Reading a minibinder interface on the YEATS4 YEATS domain

A tryptophan, its broad ring carried on a loop, is the landmark of this site on the YEATS domain of human YEATS domain-containing protein 4. The rest of the site mixes aromatic, aliphatic and charged side chains, mostly on loops and strands. The binder is a helical miniprotein of 72 residues.

Target sequence: RVKGVTIVKPIVYGNVARYFGKKREEDGHTHQWTVYVKPYRNEDMSAYVKKIQFKLHESYGNPLRVVTKPPYEITETGWGEFEIIIKIFFIDPNERPVTLYHLLKLFQSDTNAMLGKKTVVSEFYDEMIFQDPTAMMQQLLTTS

Starting binder: QPLPEIDFTAYFARKNAFFAAGDVPALQELLAEFKAEVRERRRRGMSRRDEQMAPVFIENIEDIIAFIRRHQ

At the start, the binder's helix 1 lies against the target loop from Trp79 to Phe82. Its helix 3 crosses the target strand bearing Tyr101 and Leu103 and continues past Phe107. Every structure and outcome here is a computer prediction, with nothing measured at the bench. Each mutant is built on the running best and compared with it.

What does F12S+N60E+D63G do to the starting design?

Result: a large predicted loss. Beforehand, binder Phe12 in helix 1 rests against target Glu81, Phe82 and Leu103. In helix 3, binder Asn60 touches target Glu81, and binder Asp63 forms a salt bridge with target Lys105. The mutant cannot be placed reliably. Removing a ring and bringing an acid near Glu81 are both plausible causes.

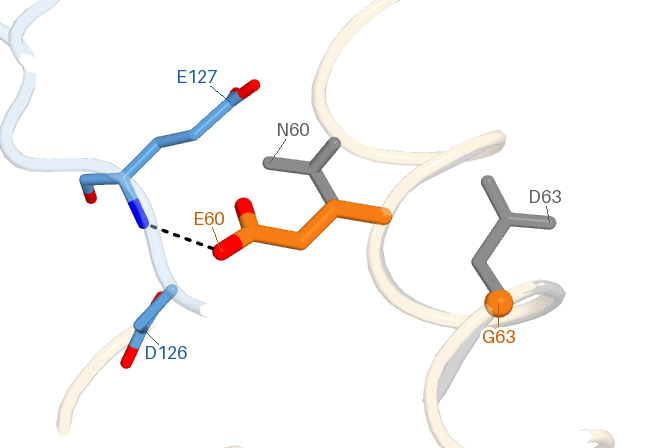
N60E and D63G with target Asp126 and Glu127; in close-ups, old side chains are gray, new ones orange and target residues blue. The close-ups each come from a single predicted structure, whose polar contacts are dashed; the text counts only contacts that most of the models share.

How does the same serine fare in F12S+Q52H+M53L?

Result: it scores far below the start, with no dependable binding arrangement. Binder Gln52 normally hydrogen-bonds to target Tyr13, while binder Met53 covers target Glu83, Tyr101 and Leu103. Suspicion falls on the shared F12S, since serine cannot fill a ring's space, but it is never tested alone.

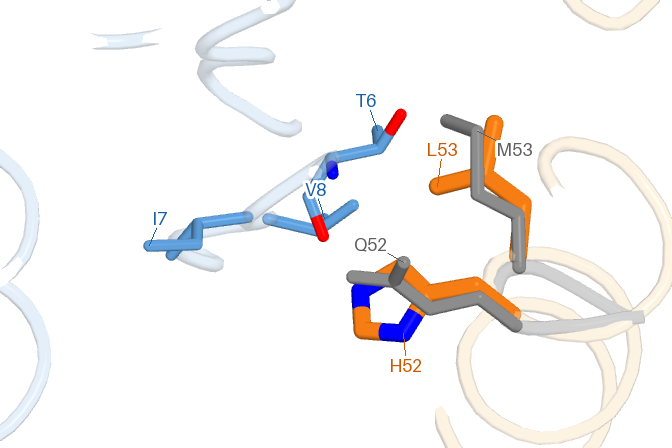
M53L and Q52H with target Thr6, Ile7 and Val8.

What about Q52I+E59D, both in helix 3?

Result: essentially no change, so the start stays. Binder Ile52 cannot hydrogen-bond to target Tyr13, and the salt bridge from binder Arg48 to target Asp126 also goes, suggesting that neither is essential. Either acid at binder position 59 only grazes target Lys105.

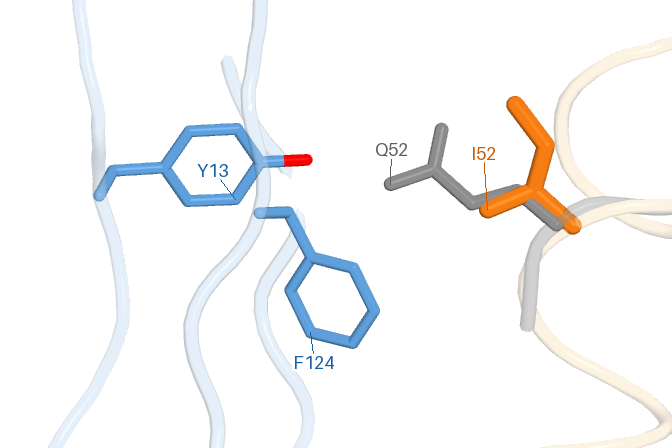
Q52I with target Tyr13 and Phe124.

Where does F18L+R49Y+V56M land?

Result: far below the running best. Binder Arg49 originally pairs with target Glu83 and leans on Tyr101, while binder Val56 meets target Leu103 and Phe124. Binder Phe18 has no lasting target contact. The mutant's placement is too uncertain for contacts to explain the loss.

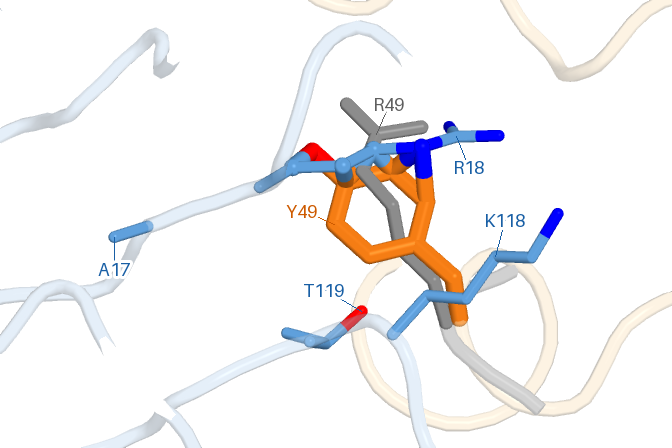
R49Y with target Ala17, Arg18, Lys118 and Thr119.

What follows from N16L+N60E+F67V?

Result: the predicted loss is large, and no reliable complex emerges. Binder Asn16 fits against target Trp79 and Gly80 and hydrogen-bonds to the Glu81 backbone, a bond that leucine's side chain cannot make. Valine shrinks binder Phe67, which touches target Tyr19 and Phe107, and binder Glu60 may repel target Glu81. Any of these could contribute.

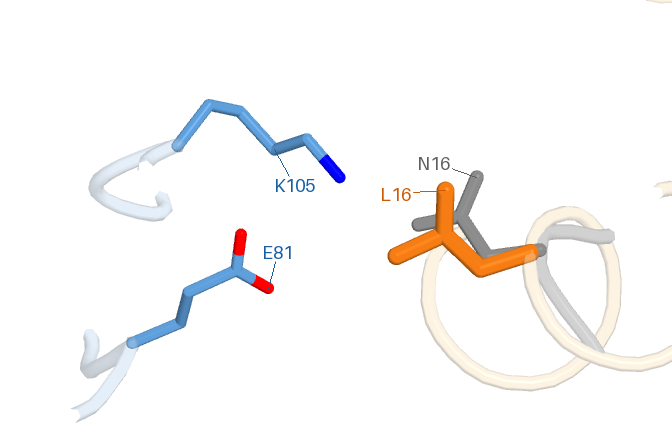
N16L with target Glu81 and Lys105.

How does the far end of helix 3 take D63W+R70H?

Result: this mutant scores far lower. The original binder residues form salt bridges, Asp63 with target Lys105 and Arg70 with target Asp110, and the arginine also bonds to the target's Gln108 backbone. The new arrangement is uncertain, but tryptophan may crowd the loop, and histidine lacks arginine's reach and dependable charge.

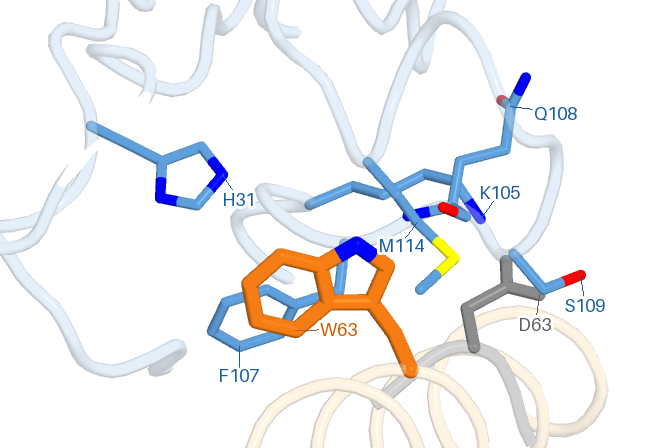
D63W with target His31, Lys105, Phe107, Gln108 and Ser109.

What does F57V do on its own?

Result: a large predicted loss, leaving no trustworthy placement. Binder Phe57 in helix 3 touches target Leu103. That modest contact hardly explains so large an effect, so the ring may also brace the binder's helices in a way that a small, branched valine cannot.

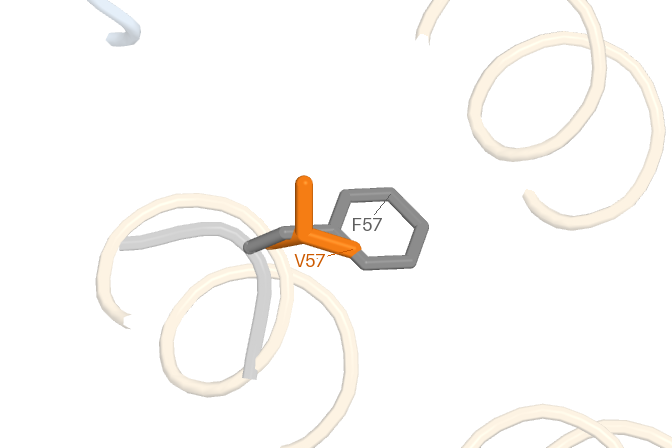
The F57V mutation, with no target residue drawn.

And N16R on its own?

Result: it falls far below the running best, without a settled position on the target. Binder Asn16 sits close to target Trp79 and Gly80 while bonding to the Glu81 backbone. A short amide probably suits that spacing, whereas arginine, though also a hydrogen-bond donor, is much longer.

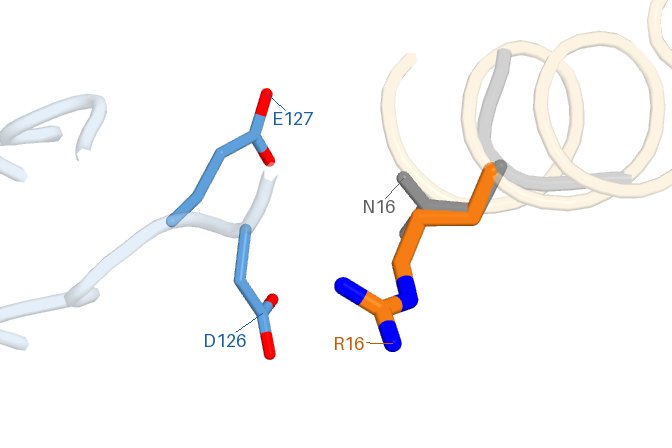
N16R with target Asp126 and Glu127.

What happens with F19L+V56Q+D63S?

Result: a large predicted gain, making this the running best. Binder Leu19 keeps the phenylalanine's contacts with target Trp79 and Phe107. Binder Gln56 holds target Phe124 but leaves Leu103, and binder Ser63 trades the salt bridge to target Lys105 for a hydrogen bond while staying against Phe107. Binder Arg70 adds a hydrogen bond to target Gln108, although binder Arg48, Met53 and Phe57 lose contacts. Smaller side chains may seat better around the target's Phe107, but no single mutation can be credited.

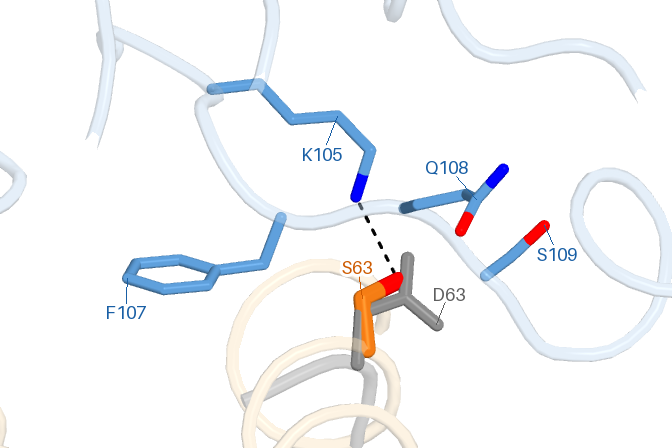
D63S with target Lys105, Phe107, Gln108 and Ser109.

How does F12W+K15Y+N60Q compare?

Result: it scores far below the new running best and cannot be docked with confidence. Tyrosine removes the charge that pairs binder Lys15 with target Glu81. Tryptophan may overfill the space of binder Phe12, and glutamine lengthens binder Asn60, which by now hydrogen-bonds to target Lys105.

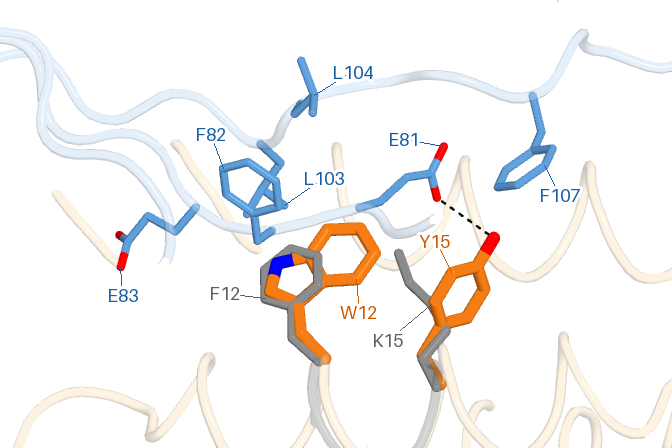
F12W and K15Y with target Glu81, Phe82, Glu83 and Leu103.

What is the effect of M53L alone?

Result: a slight predicted gain, which is carried forward. Binder Leu53 touches target Tyr101 and Leu103 just as methionine does, and binder Phe57 regains its contact with Leu103. The less flexible leucine may fit this hydrophobic strand surface a little more neatly.

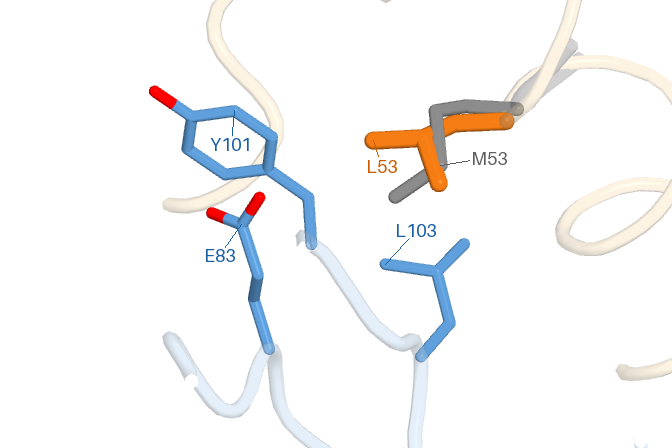
M53L with target Glu83, Tyr101 and Leu103.

What comes of N16Y+I64W+F67T?

Result: a large predicted loss, with the binder modelled in a different position. Binder Tyr16 leaves the target's Trp79 loop for Tyr36, Lys38 and Glu73. Binder positions 64 and 67 both abandon target Phe107 for a surface around Arg18 and Gln32. Added bulk and a missing ring probably spoil the original fit, and the fresh contacts do not compensate.

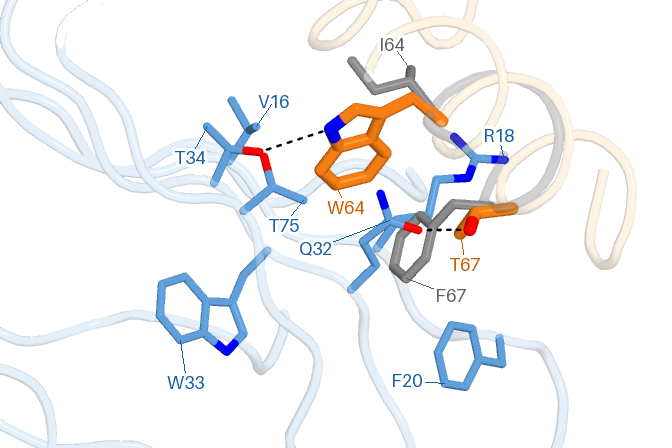
I64W and F67T with target Arg18, Phe20, Gln32 and Thr34.

Where does A20N+Q52I+N60R fall?

Result: far below the running best, again with the binder shifted. Binder Ala20 touches target Trp79, but its replacement meets target Arg96. Binder Arg60 moves from target Lys105 to Tyr13 and Phe124, while binder Ile52 loses the Tyr13 bond. Because Q52I is tolerated in an earlier mutant, the larger side chains at 20 and 60 are likelier causes.

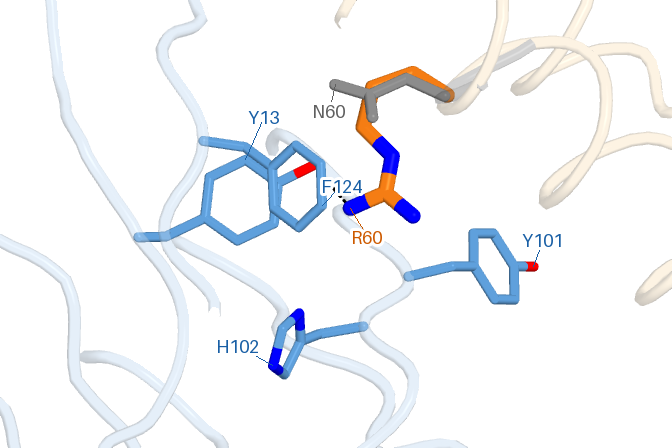
N60R with target Tyr13, Tyr101, His102 and Phe124.

How do the aromatic replacements F12Y+R49F+S63F perform?

Result: the mutant scores far lower, and its placement is unreliable. Phenylalanine can reproduce neither binder Arg49's salt bridge to target Glu83 nor binder Ser63's hydrogen bond to target Lys105, and at 63 it may crowd the loop. The effect of the added hydroxyl at binder position 12 cannot be separated out.

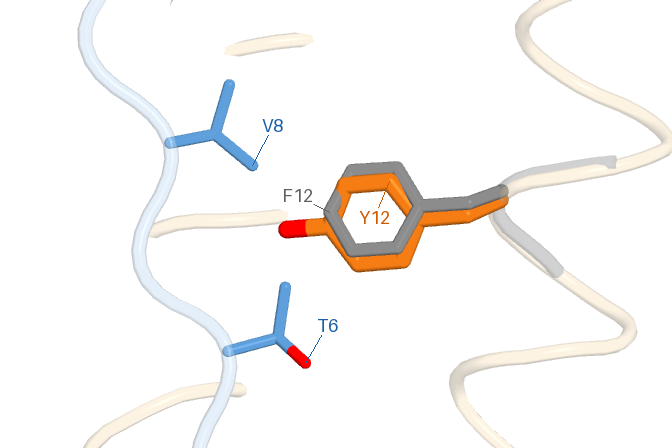
F12Y with target Thr6 and Val8.

What does E29R+I64V bring?

Result: it scores slightly above the running best and replaces it. Binder position 29, in helix 2, has no persistent target contact either way. Binder Val64 still meets target Phe107, binder Lys15 and Asn60 settle against target Glu81, and Asn60 bonds to the target's Leu104 backbone. Binder Ala66 loses touch with target Asp110. The smaller valine may allow a closer approach, though E29R could also contribute.

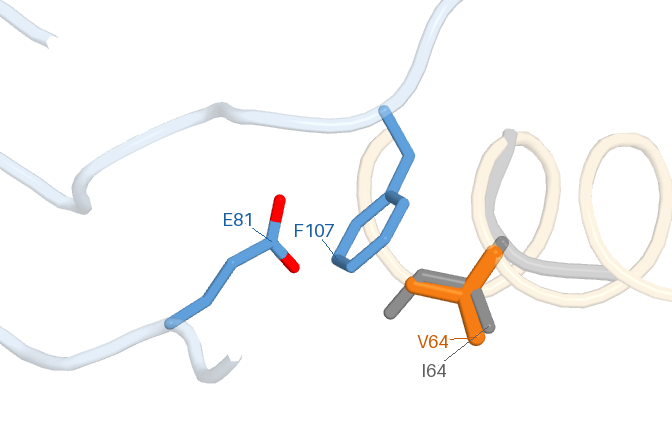
I64V with target Glu81 and Phe107.

What changes with R49Y+S63G?

Result: the two designs score about level, and neither mutation is kept. Binder Tyr49 hydrogen-bonds to target Glu83 and stays against Tyr101, so a charge there seems optional. Binder Gly63 gives up the bond to target Lys105, but the backbone of binder Glu59 picks one up, perhaps in compensation.

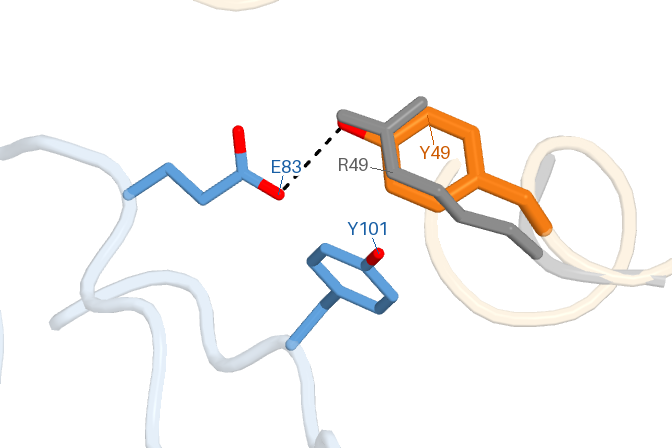
R49Y with target Glu83 and Tyr101.

How does F12Y+Q52Y+R70Y turn out?

Result: a predicted loss. Binder Tyr12 keeps the phenylalanine's partners, and binder Tyr52 still bonds to target Tyr13 while adding Phe124. Binder Tyr70, however, loses the arginine's hold on target Gln108, Asp110 and Ala113. That is the most visible explanation, although some packing on target Glu81 and Leu103 also disappears elsewhere.

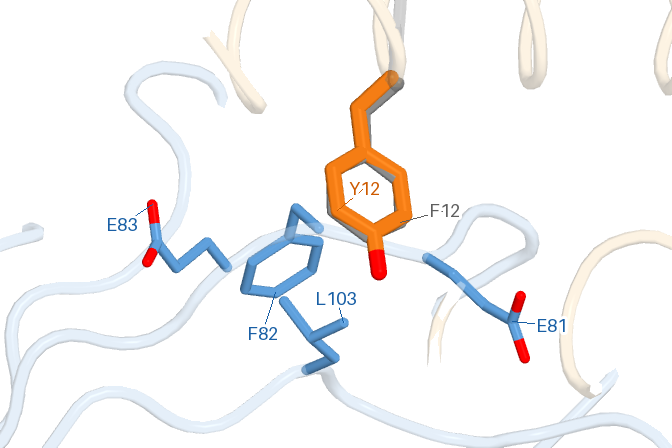
F12Y with target Glu81, Phe82, Glu83 and Leu103.

What about E5D+K15H+V64A?

Result: a slight predicted gain, and all three mutations are kept. Binder Asp5 lies in a loop with no steady partner on the target. Binder His15 replaces the salt bridge to target Glu81 with a hydrogen bond, and binder Ala64 still reaches target Phe107. Binder Ser63 gains a bond to the Phe107 backbone, while binder Asn60 and Arg70 shed some contact. A small residue at 64 again seems to suit the loop, though it is not isolated.

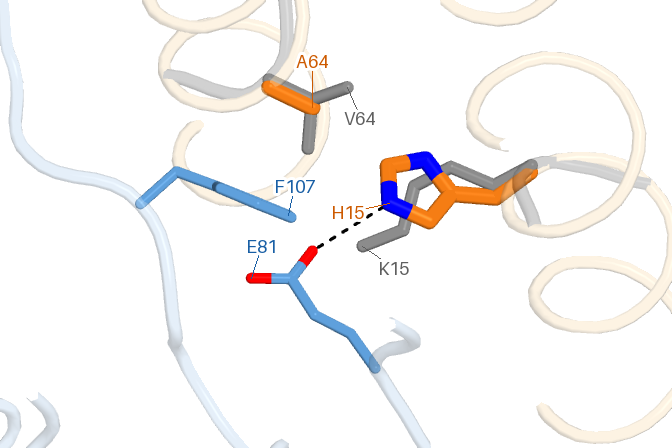
K15H and V64A with target Glu81 and Phe107.

What does F12I+H71N do?

Result: it scores below the running best. Binder Ile12 retains target Phe82 and Leu103 but loses Glu81 and Glu83, and binder Asn71 only brushes target Tyr19, on which histidine rests. Binder Leu19 also slips off target Trp79, and new contacts from binder Arg48 and Leu53 do not make up the difference. Both rings probably cover their patches better than the smaller replacements.

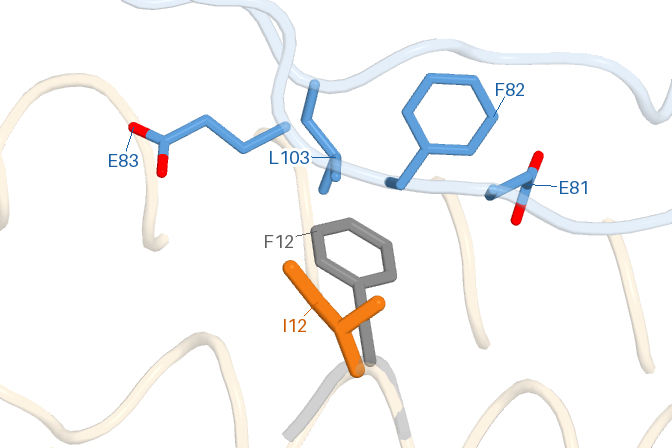
F12I with target Glu81, Phe82, Glu83 and Leu103.

The best design overall carries E5D+K15H+F19L+E29R+M53L+V56Q+D63S+I64A. It scores far above the start, and its interface is predicted with confidence.

Final binder: QPLPDIDFTAYFARHNAFLAAGDVPALQRLLAEFKAEVRERRRRGMSRRDEQLAPQFIENIESAIAFIRRHQ

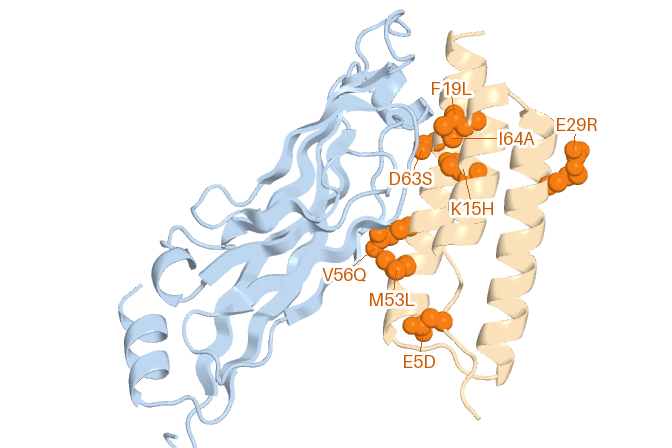
The final complex, with the target pale blue, the binder pale orange and side chains that differ from the start as orange spheres.

What, then, does this target want from a binder? In helix 1, the predictions favor Phe12 spread over target Glu81 to Glu83 and Leu103, and a short amide, Asn16, bonded to the target's Glu81 backbone. Binder Leu19 and Ala20 supply modest nonpolar surfaces for target Trp79, and position 15 offers Glu81 a polar partner.

In helix 3, they favor Leu53 and Phe57 over target Leu103, with Asn60 against the adjoining loop. Around target Phe107, the preferred binder pattern is small residues at 63 and 64 followed by a ring at 67. Binder Arg70 reaches target Gln108 and Asp110, and binder His71 rests on target Tyr19. Binder position 52 looks more forgiving, as does 49 if it can still bond to target Glu83.

The predictions argue most directly against arginine at binder position 16 and valine at 57, each tested alone. With less certainty, because the mutations come in groups, they also disfavor replacing Phe12, Phe67 or Arg70, lengthening Asn60, and putting bulky rings at 63 or 64.